# Side-chain replacements in an antibody Fv directed at an eL8/eL30/eS12/Gadd45 domain

The target was a ribosomal protein eL8/eL30/eS12/Gadd45 domain-containing protein from the Terrabacteria group, and the binder was an antibody Fv.

Target sequence: MNKGALGLAYAARKVVIGQEEVVKALQKKQLHLVLLATDASDNTTKKIKDKTNTYQIQLIHTHTSLDISSAIGKKNIKVIGIKDKGFSMMLK

Starting heavy and light chains: VH: QVQLVQSGAEVKKPGSSVKVSCKASGGSFQYYMTSWVRQAPGQGLEYLGYIVAFVDLTNYNEKFKGRVTITADKSTSTAYMELSSLRSEDTAVYYCARHALEGFYYFMPFAVWGQGTMVTVSS VL: DVVMTQSPLSLPVTLGQPASISCRSSQSLTEDGDYDWVNWFQQRPGQSPRRLIYKDYDRFSGVPDRFSGSGSGTDFTLKISRVEAEDVGVYYCMQDGYEPWTFGQGTKLEIK

Here is the predicted structure of the unmutated complex.
Amino acid sequence: MNKGALGLAYAARKVVIGQEEVVKALQKKQLHLVLLATDASDNTTKKIKDKTNTYQIQLIHTHTSLDISSAIGKKNIKVIGIKDKGFSMMLK
Amino acid sequence: QVQLVQSGAEVKKPGSSVKVSCKASGGSFQYYMTSWVRQAPGQGLEYLGYIVAFVDLTNYNEKFKGRVTITADKSTSTAYMELSSLRSEDTAVYYCARHALEGFYYFMPFAVWGQGTMVTVSS
Amino acid sequence: DVVMTQSPLSLPVTLGQPASISCRSSQSLTEDGDYDWVNWFQQRPGQSPRRLIYKDYDRFSGVPDRFSGSGSGTDFTLKISRVEAEDVGVYYCMQDGYEPWTFGQGTKLEIK
């Protein structure tokens, strides 16, 4: 994962963090990409997979919570949405 | 370690424009947010805006909207700040700065600063 | 715009004594208790600013441990446990939680 691009997206306020906020942003058509931690719970995984499929947003489910969280200087981040097309292209 | 080297001092007349460059040297192939800050003589720091060059994302302090333009050239690792319709109160040292990109500091703005560029606006 | 208000604006200190600089924001800078969107910078005479404190919990590389940050919400403090001659300069707080990013007015630290 390009941790630098994710960190920059966070610094530029182009991310949405957490299951509830990501689902809200999907519903508002604000997202270009969703990252889902491989170690997220089964319930979170199912919900995010279902919602990203419904709204036809690409889902990346190959990085751990540690990888995602360390890129933005946080802990235990399971789901993050990307609001900017350019950053989403760098993260795919 | 990355260094930011800015263009030299400039003396400008009111109503003209100035374009300051900021080149990253020391050669990381990483993408950067480059921010611009100014400091009038004897005054504090004032944020102008930033660019994230690899995605062409800019953000401007609304105070300068319409007068400031921030651009970048990825091939030369150089960011530019252009300020138009210059006035005497635009006399300041202009700094570029970048956030930290490694480890725990990925999103820490202004981690590395350029040397500053003095812009003097006088008739 | 979020207003960052520093006090004092001028801080004469006896060498070897502690110093404390306050910064107050017009809006809360605390993010869910994890991080505060406050940053501290030092500008020595004739130099570019340099970063001191990252998000109120880590010193930037090369910053002496006599510098520490504290606070939450709208009230933040930079402390220097024992002022040294090299600490002369202007200190700025800055918020990066809301656009545009804004700085405090600066606190000039001098040795009296």

The target site comprised the helical residues K3, G4, G7, L8, Y10, A11, A12, S70, A71, I72, G86, F87 and M90, and the loop residues R13, K14, G73, K74 and D84. Binder residues are marked heavy or light and numbered sequentially along each chain; unmarked residues belong to the target.

All structures were computed, and every effect came from comparing modelled interfaces rather than from measurement. Each mutant was made from the best design so far, called the parent. The first parent, the starting design, could not be placed reliably on the target.

## Heavy Y to F at position 31

Replacing heavy Y31 with F in CDR-H1 was predicted to leave binding about the same. The new ring, lacking the hydroxyl, lay against M90, but the parent's uncertain placement allowed no comparison of contacts. The replacement was not kept.

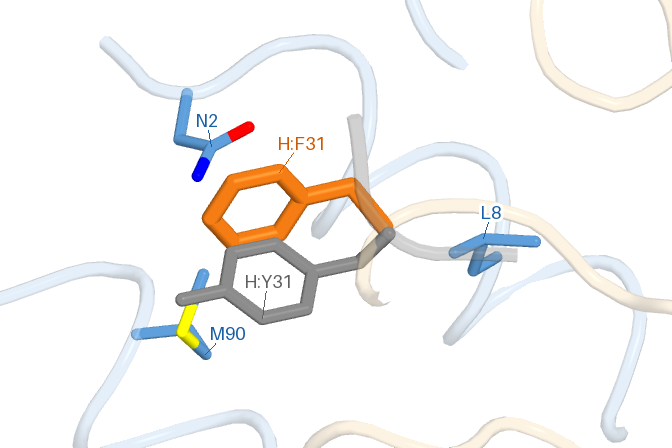
Heavy Y to F at position 31, with the old side chain gray, the new one orange, and target N2, L8 and M90 blue. The close-ups each come from a single predicted structure, whose polar contacts are dashed; only those that persist from model to model count as bonds in the text.

## Heavy V to Y at 55 and L to W at 57; light Y to H at 57

Introducing heavy Y55 and W57 with light H57 was predicted to impair binding. Both CDR-H2 side chains became bulky aromatics, while the CDR-L2 ring became smaller. Neither mutant nor parent had a dependable pose from which to explain the loss.

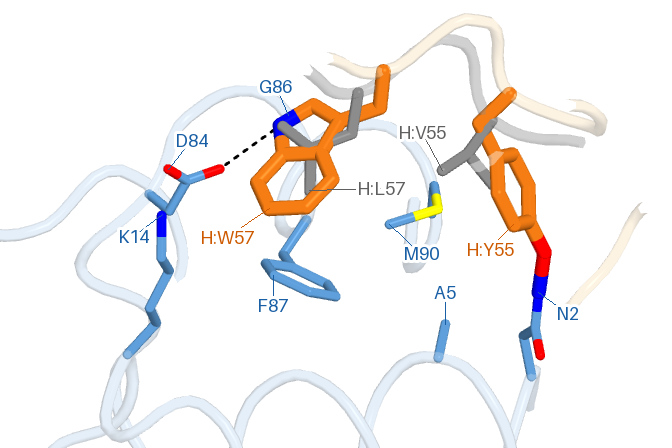
Heavy V to Y at 55 and L to W at 57 near K14, D84, F87 and M90, with the parent overlaid on the mutant's pose.

## Light Y to L at position 35

Leucine in place of light Y35 was also predicted to impair binding. This CDR-L1 replacement removed an aromatic ring and its hydroxyl, but the complex remained too uncertain to assign contacts.

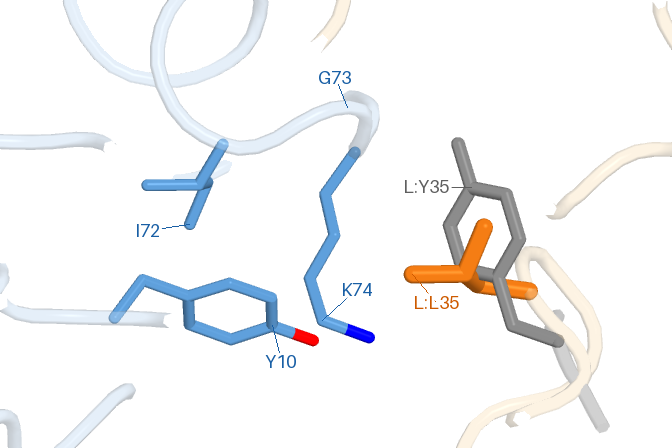
Light Y to L at position 35, with target Y10, I72, G73 and K74.

## Heavy V to L at position 52

Lengthening heavy V52 to L in CDR-H2 was predicted to impair binding. Leucine is similarly hydrophobic but branches farther from the backbone. Without a settled pose, the role of that shape change could not be judged.

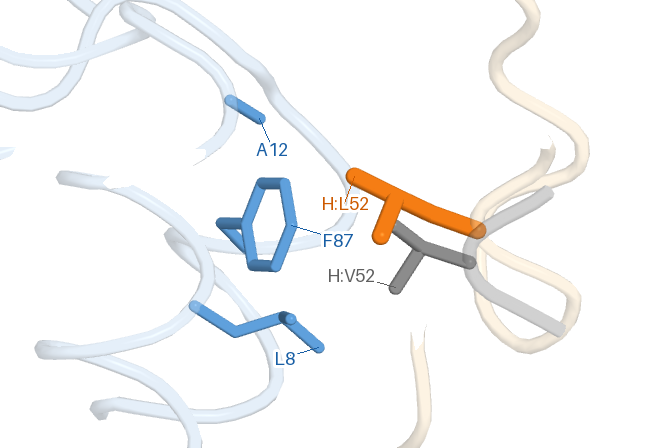
Heavy V to L at position 52, with target L8, A12 and F87.

## Heavy V to Y at 55 and L to W at 57; light G to Q at 97

Heavy Y55 and W57, now combined with light Q97 in CDR-L3, were predicted to impair binding. No reliable contacts emerged. Both mutants carrying this aromatic pair fared worse, which suggested excess bulk in CDR-H2, although the pair was never tested alone. The starting design remained the parent.

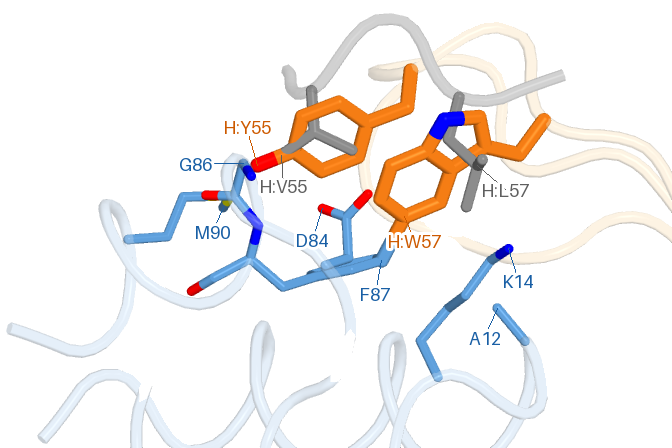
Heavy V to Y at 55 and L to W at 57, with target residues including K14, D84, F87 and M90.

## Light D to N at position 32

Converting light D32 to its amide, N, was predicted to improve binding, and this mutant became the parent. The Fv now took a defined position, in which light N32 of CDR-L1 only grazed K74. So marginal a contact did not explain the gain, especially as an acid would ordinarily suit a nearby lysine.

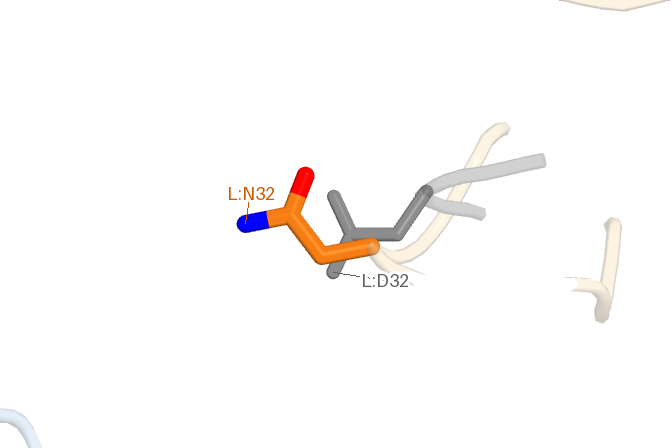
Light D to N at position 32, with no target residue near enough to be drawn.

## Heavy H to I at 99; light W to Y at 37 and E to M at 99

Together, heavy I99, light Y37 and light M99 were predicted to improve binding greatly, and all were carried forward. Heavy I99 in CDR-H3 rested on L8, as the histidine had. Light Y37 in CDR-L1 kept the tryptophan's packing against R13 but not Y10, and light position 99 in CDR-L3 exchanged a faint contact with A12 for one with R13.

Elsewhere, heavy Y50 gained a hydrogen bond to the A12 backbone, and light D36 a salt bridge to K74. The backbone of light D96 took over from that of light G97 in bonding to R13, while heavy Y106 left G4. The gain may have reflected better seating of these polar groups, but no single replacement could be credited.

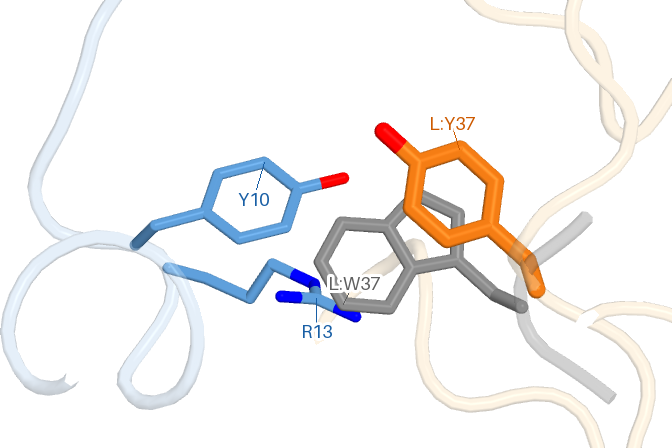
Light W to Y at position 37, with target Y10 and R13.

## Heavy S to T at 28; light Y to D at 35

The mutant with heavy T28 and light D35 was predicted to improve binding and became the parent. Neither position, in CDR-H1 and CDR-L1 respectively, touched the target consistently before or after. Added negative charge might have suited the region around K74, but direct contacts offered no explanation.

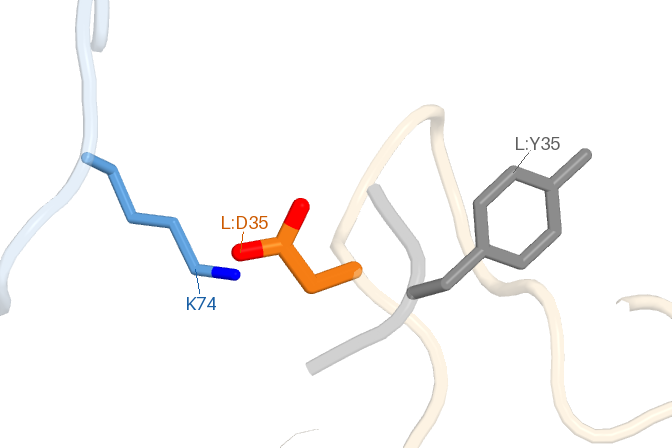
Light Y to D at position 35, with target K74.

## Heavy F to Y at 54 and F to N at 107; light G to E at 97

Heavy Y54 and N107 with light E97 were predicted to impair binding severely. In CDR-H2, heavy Y54 kept M90 but lost L8. In CDR-H3, heavy F107 had covered G4, G7 and L8, whereas asparagine met G7, Y10 and I72. Heavy Y105 also lost K3 and A71, and heavy L57 lost D84.

A hydrogen bond from the light E97 backbone to R13 and new packing elsewhere did not compensate. Glycines leave a helix face open to a flat ring, so removing heavy F107 plausibly contributed.

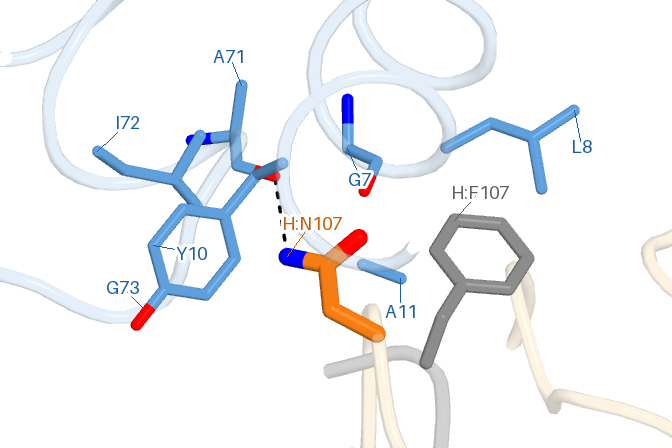
Heavy F to N at position 107, with target residues including G7, L8, Y10 and I72.

## Heavy L to E at 57 and Y to N at 105

Pairing heavy E57 with heavy N105 was predicted to impair binding greatly. Heavy L57 had lain across K14, D84 and F87; glutamate formed a salt bridge with K14 but lost F87 and approached the like charge of D84. Heavy N105 retained A71 but lost the tyrosine's contact with K3. Repulsion and reduced packing were both possible causes.

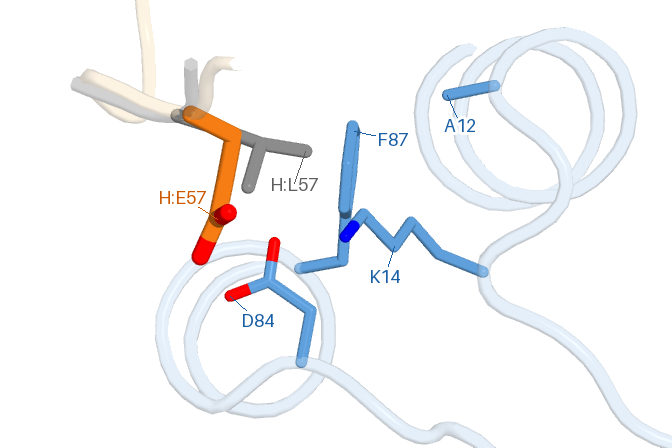
Heavy L to E at position 57, with target A12, K14, D84 and F87.

## Heavy Q to L at 30 and L to D at 57; light D to F at 96

A large impairment of binding was predicted for heavy L30 and D57 with light F96. Heavy position 30 made no lasting contact in either form. Heavy D57, like the glutamate, paired with K14 at the cost of lying near D84 and losing F87. Light F96 merely brushed R13, where aspartate had supplied a salt bridge and a backbone hydrogen bond.

The Fv also shifted, gaining some packing through CDR-H1 and CDR-H2 while CDR-H3 lost contacts with K3, G4 and A71. Either charge change could have contributed.

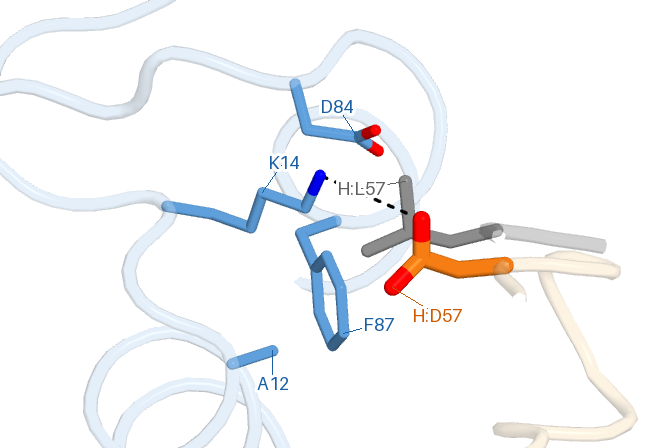
Heavy L to D at position 57, with target A12, K14, D84 and F87.

## Heavy F to H at 107; light M to E at 99

Introducing heavy H107 while restoring light E99 was predicted to impair binding. Histidine preserved the ring's contacts with G4, G7 and L8 and added a hydrogen bond to the G4 backbone. However, light E99 lost the methionine's packing against R13, heavy L57 left D84 and F87, and heavy Y105 left A71. These losses apparently outweighed the new bond and some added packing nearby.

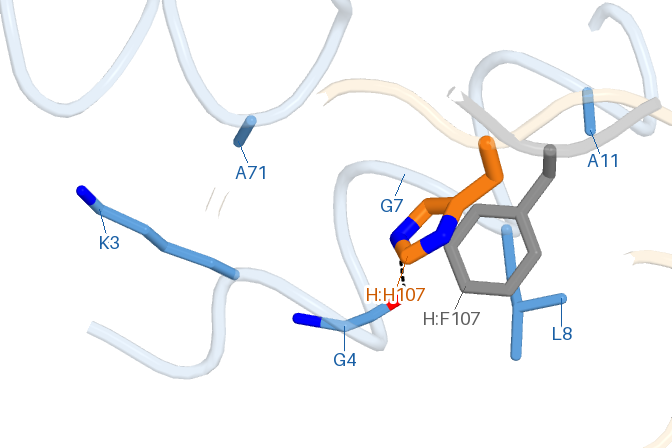
Heavy F to H at position 107, with target residues including G4, G7 and L8.

## Heavy M to I at 33 and F to H at 54; light G to D at 97

The combination of heavy I33, heavy H54 and light D97 was predicted to impair binding severely. In the parent, heavy M33 met A12, heavy F54 met L8 and M90, and light G97 skimmed R13. The mutant could no longer be placed reliably. Altered branching, a polar ring on a hydrophobic patch and lost glycine flexibility were inseparable as explanations.

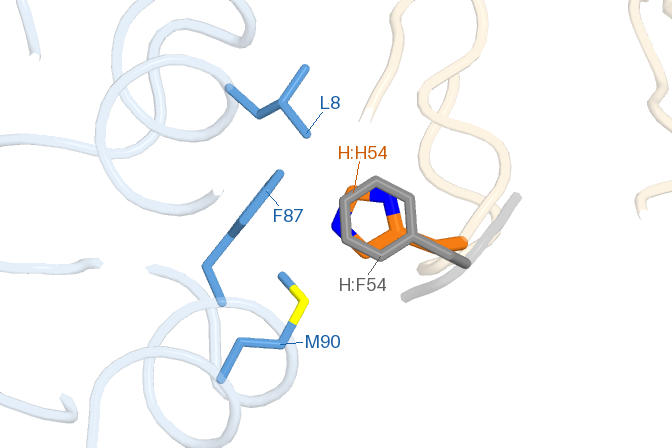
Heavy F to H at position 54, with target L8, F87 and M90.

## Heavy Y to P at 50 and I to L at 99; light Y to F at 37

Heavy P50 and L99 with light F37 were predicted to impair binding greatly, again leaving no trustworthy pose. In the parent, heavy I99 only lightly touched L8 and A11, as light Y37 did Y10 and R13. Heavy Y50, by contrast, packed against A12 and bonded to its backbone. Proline could not supply that bond and might have distorted the strand, making it the likeliest, though unproven, cause.

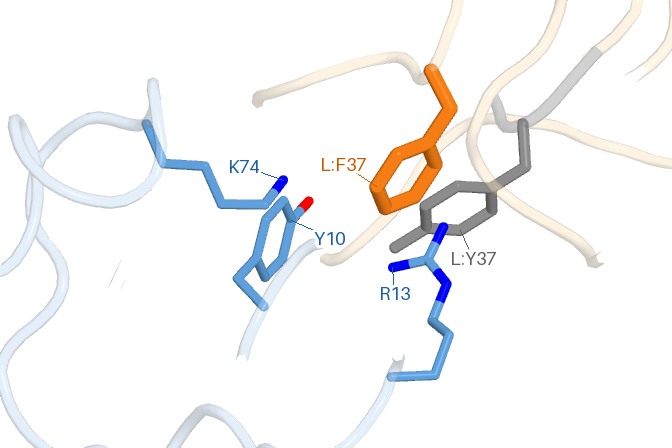
Light Y to F at position 37, with target Y10, R13 and K74.

## Heavy Y to E at 50, L to N at 57 and F to V at 107

The mutant bearing heavy E50, N57 and V107 was predicted to impair binding. Heavy E50 lost the bond to A12 and scarcely reached A11 and A12, while heavy V107 kept only G7 from the ring's footprint. Heavy N57 retained K14 and F87 and hydrogen-bonded to D84. The neutral amide thus appeared better accommodated than either acid, and the loss may have arisen at the other positions.

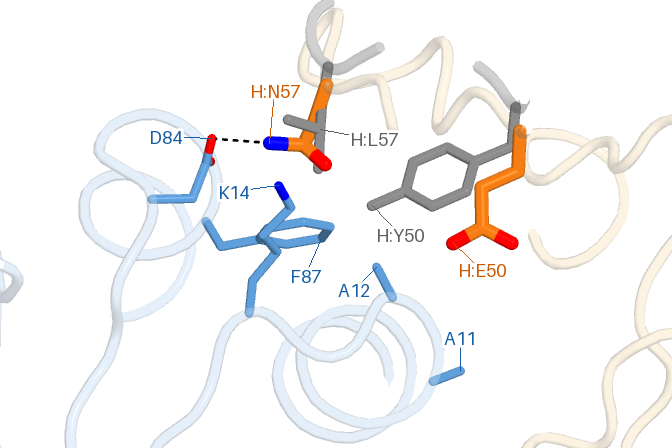
Heavy Y to E at 50 and L to N at 57, with target A11, A12, K14, D84 and F87.

## Heavy F to I at 54; light Y to S at 57

Heavy I54 and light S57 were together predicted to improve binding, and both entered the parent. Isoleucine only grazed M90, where phenylalanine had packed against L8 and M90. Light position 57 had no persistent contact in either form. The contacts did not explain the gain, but an aromatic ring at heavy position 54 was evidently dispensable in this combination.

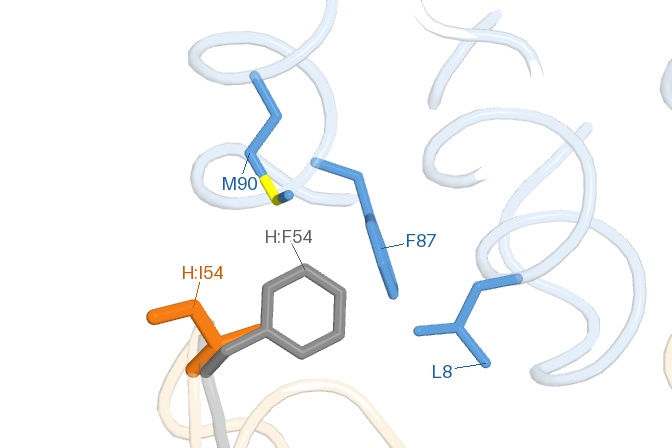
Heavy F to I at position 54, with target L8, F87 and M90.

## Light D to I at 34 and D to S at 36

Replacing light D34 with I and light D36 with S was predicted to impair binding. Each CDR-L1 aspartate had formed a salt bridge with K74; isoleucine barely reached that lysine, and serine made no stable contact. Lost charge pairing was the probable cause, and the parent was retained.

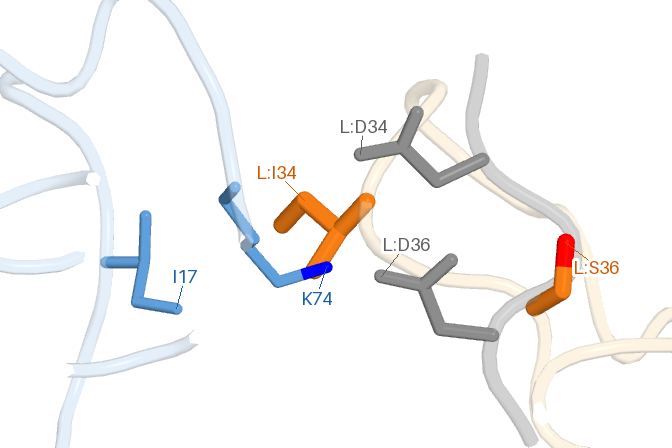
Light D to I at 34 and D to S at 36 near I17 and K74, with the parent overlaid on the mutant's pose.

## The resulting design and the target's preferences

The best design carried heavy T28, I54 and I99 and light N32, D35, Y37, S57 and M99. It was predicted to bind far better than the start, through a confidently modelled interface.

Its sequences were: VH: QVQLVQSGAEVKKPGSSVKVSCKASGGTFQYYMTSWVRQAPGQGLEYLGYIVAIVDLTNYNEKFKGRVTITADKSTSTAYMELSSLRSEDTAVYYCARIALEGFYYFMPFAVWGQGTMVTVSS VL: DVVMTQSPLSLPVTLGQPASISCRSSQSLTENGDDDYVNWFQQRPGQSPRRLIYKDSDRFSGVPDRFSGSGSGTDFTLKISRVEAEDVGVYYCMQDGYMPWTFGQGTKLEIK

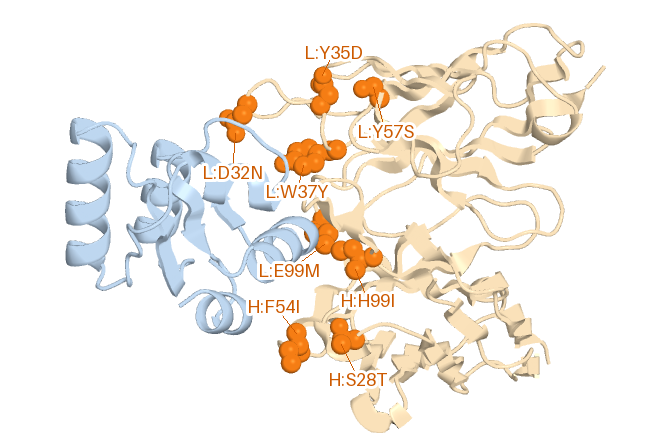
The whole final complex, with the target pale blue, the binder pale orange and side chains differing from the start as orange spheres.

The predictions favored hydrophobic and aromatic heavy-chain residues against the target helices. Heavy F107 covered G4, G7 and L8, and heavy Y105 met K3, S70 and A71. Heavy Y50 bonded to the backbone of A12, on which heavy M33 also rested. Modest aliphatic side chains suited the rest of CDR-H2: heavy V52 against L8, heavy V55 against G86, F87 and M90, and heavy L57 across K14, D84 and F87.

From the light chain, the predictions favored acids facing the basic loop residues, with light D34 and D36 at K74 and light D96 at R13. Light Y37 also packed against R13, and light K55 bonded to the G73 backbone.

The models disfavored mutants that removed those acids, put an acid at heavy position 57 beside D84, enlarged heavy V52 or the heavy V55 and L57 pair, or replaced heavy Y50, Y105 or F107. Most of these replacements were made in combination, so the overall pattern was better supported than the cost of any one.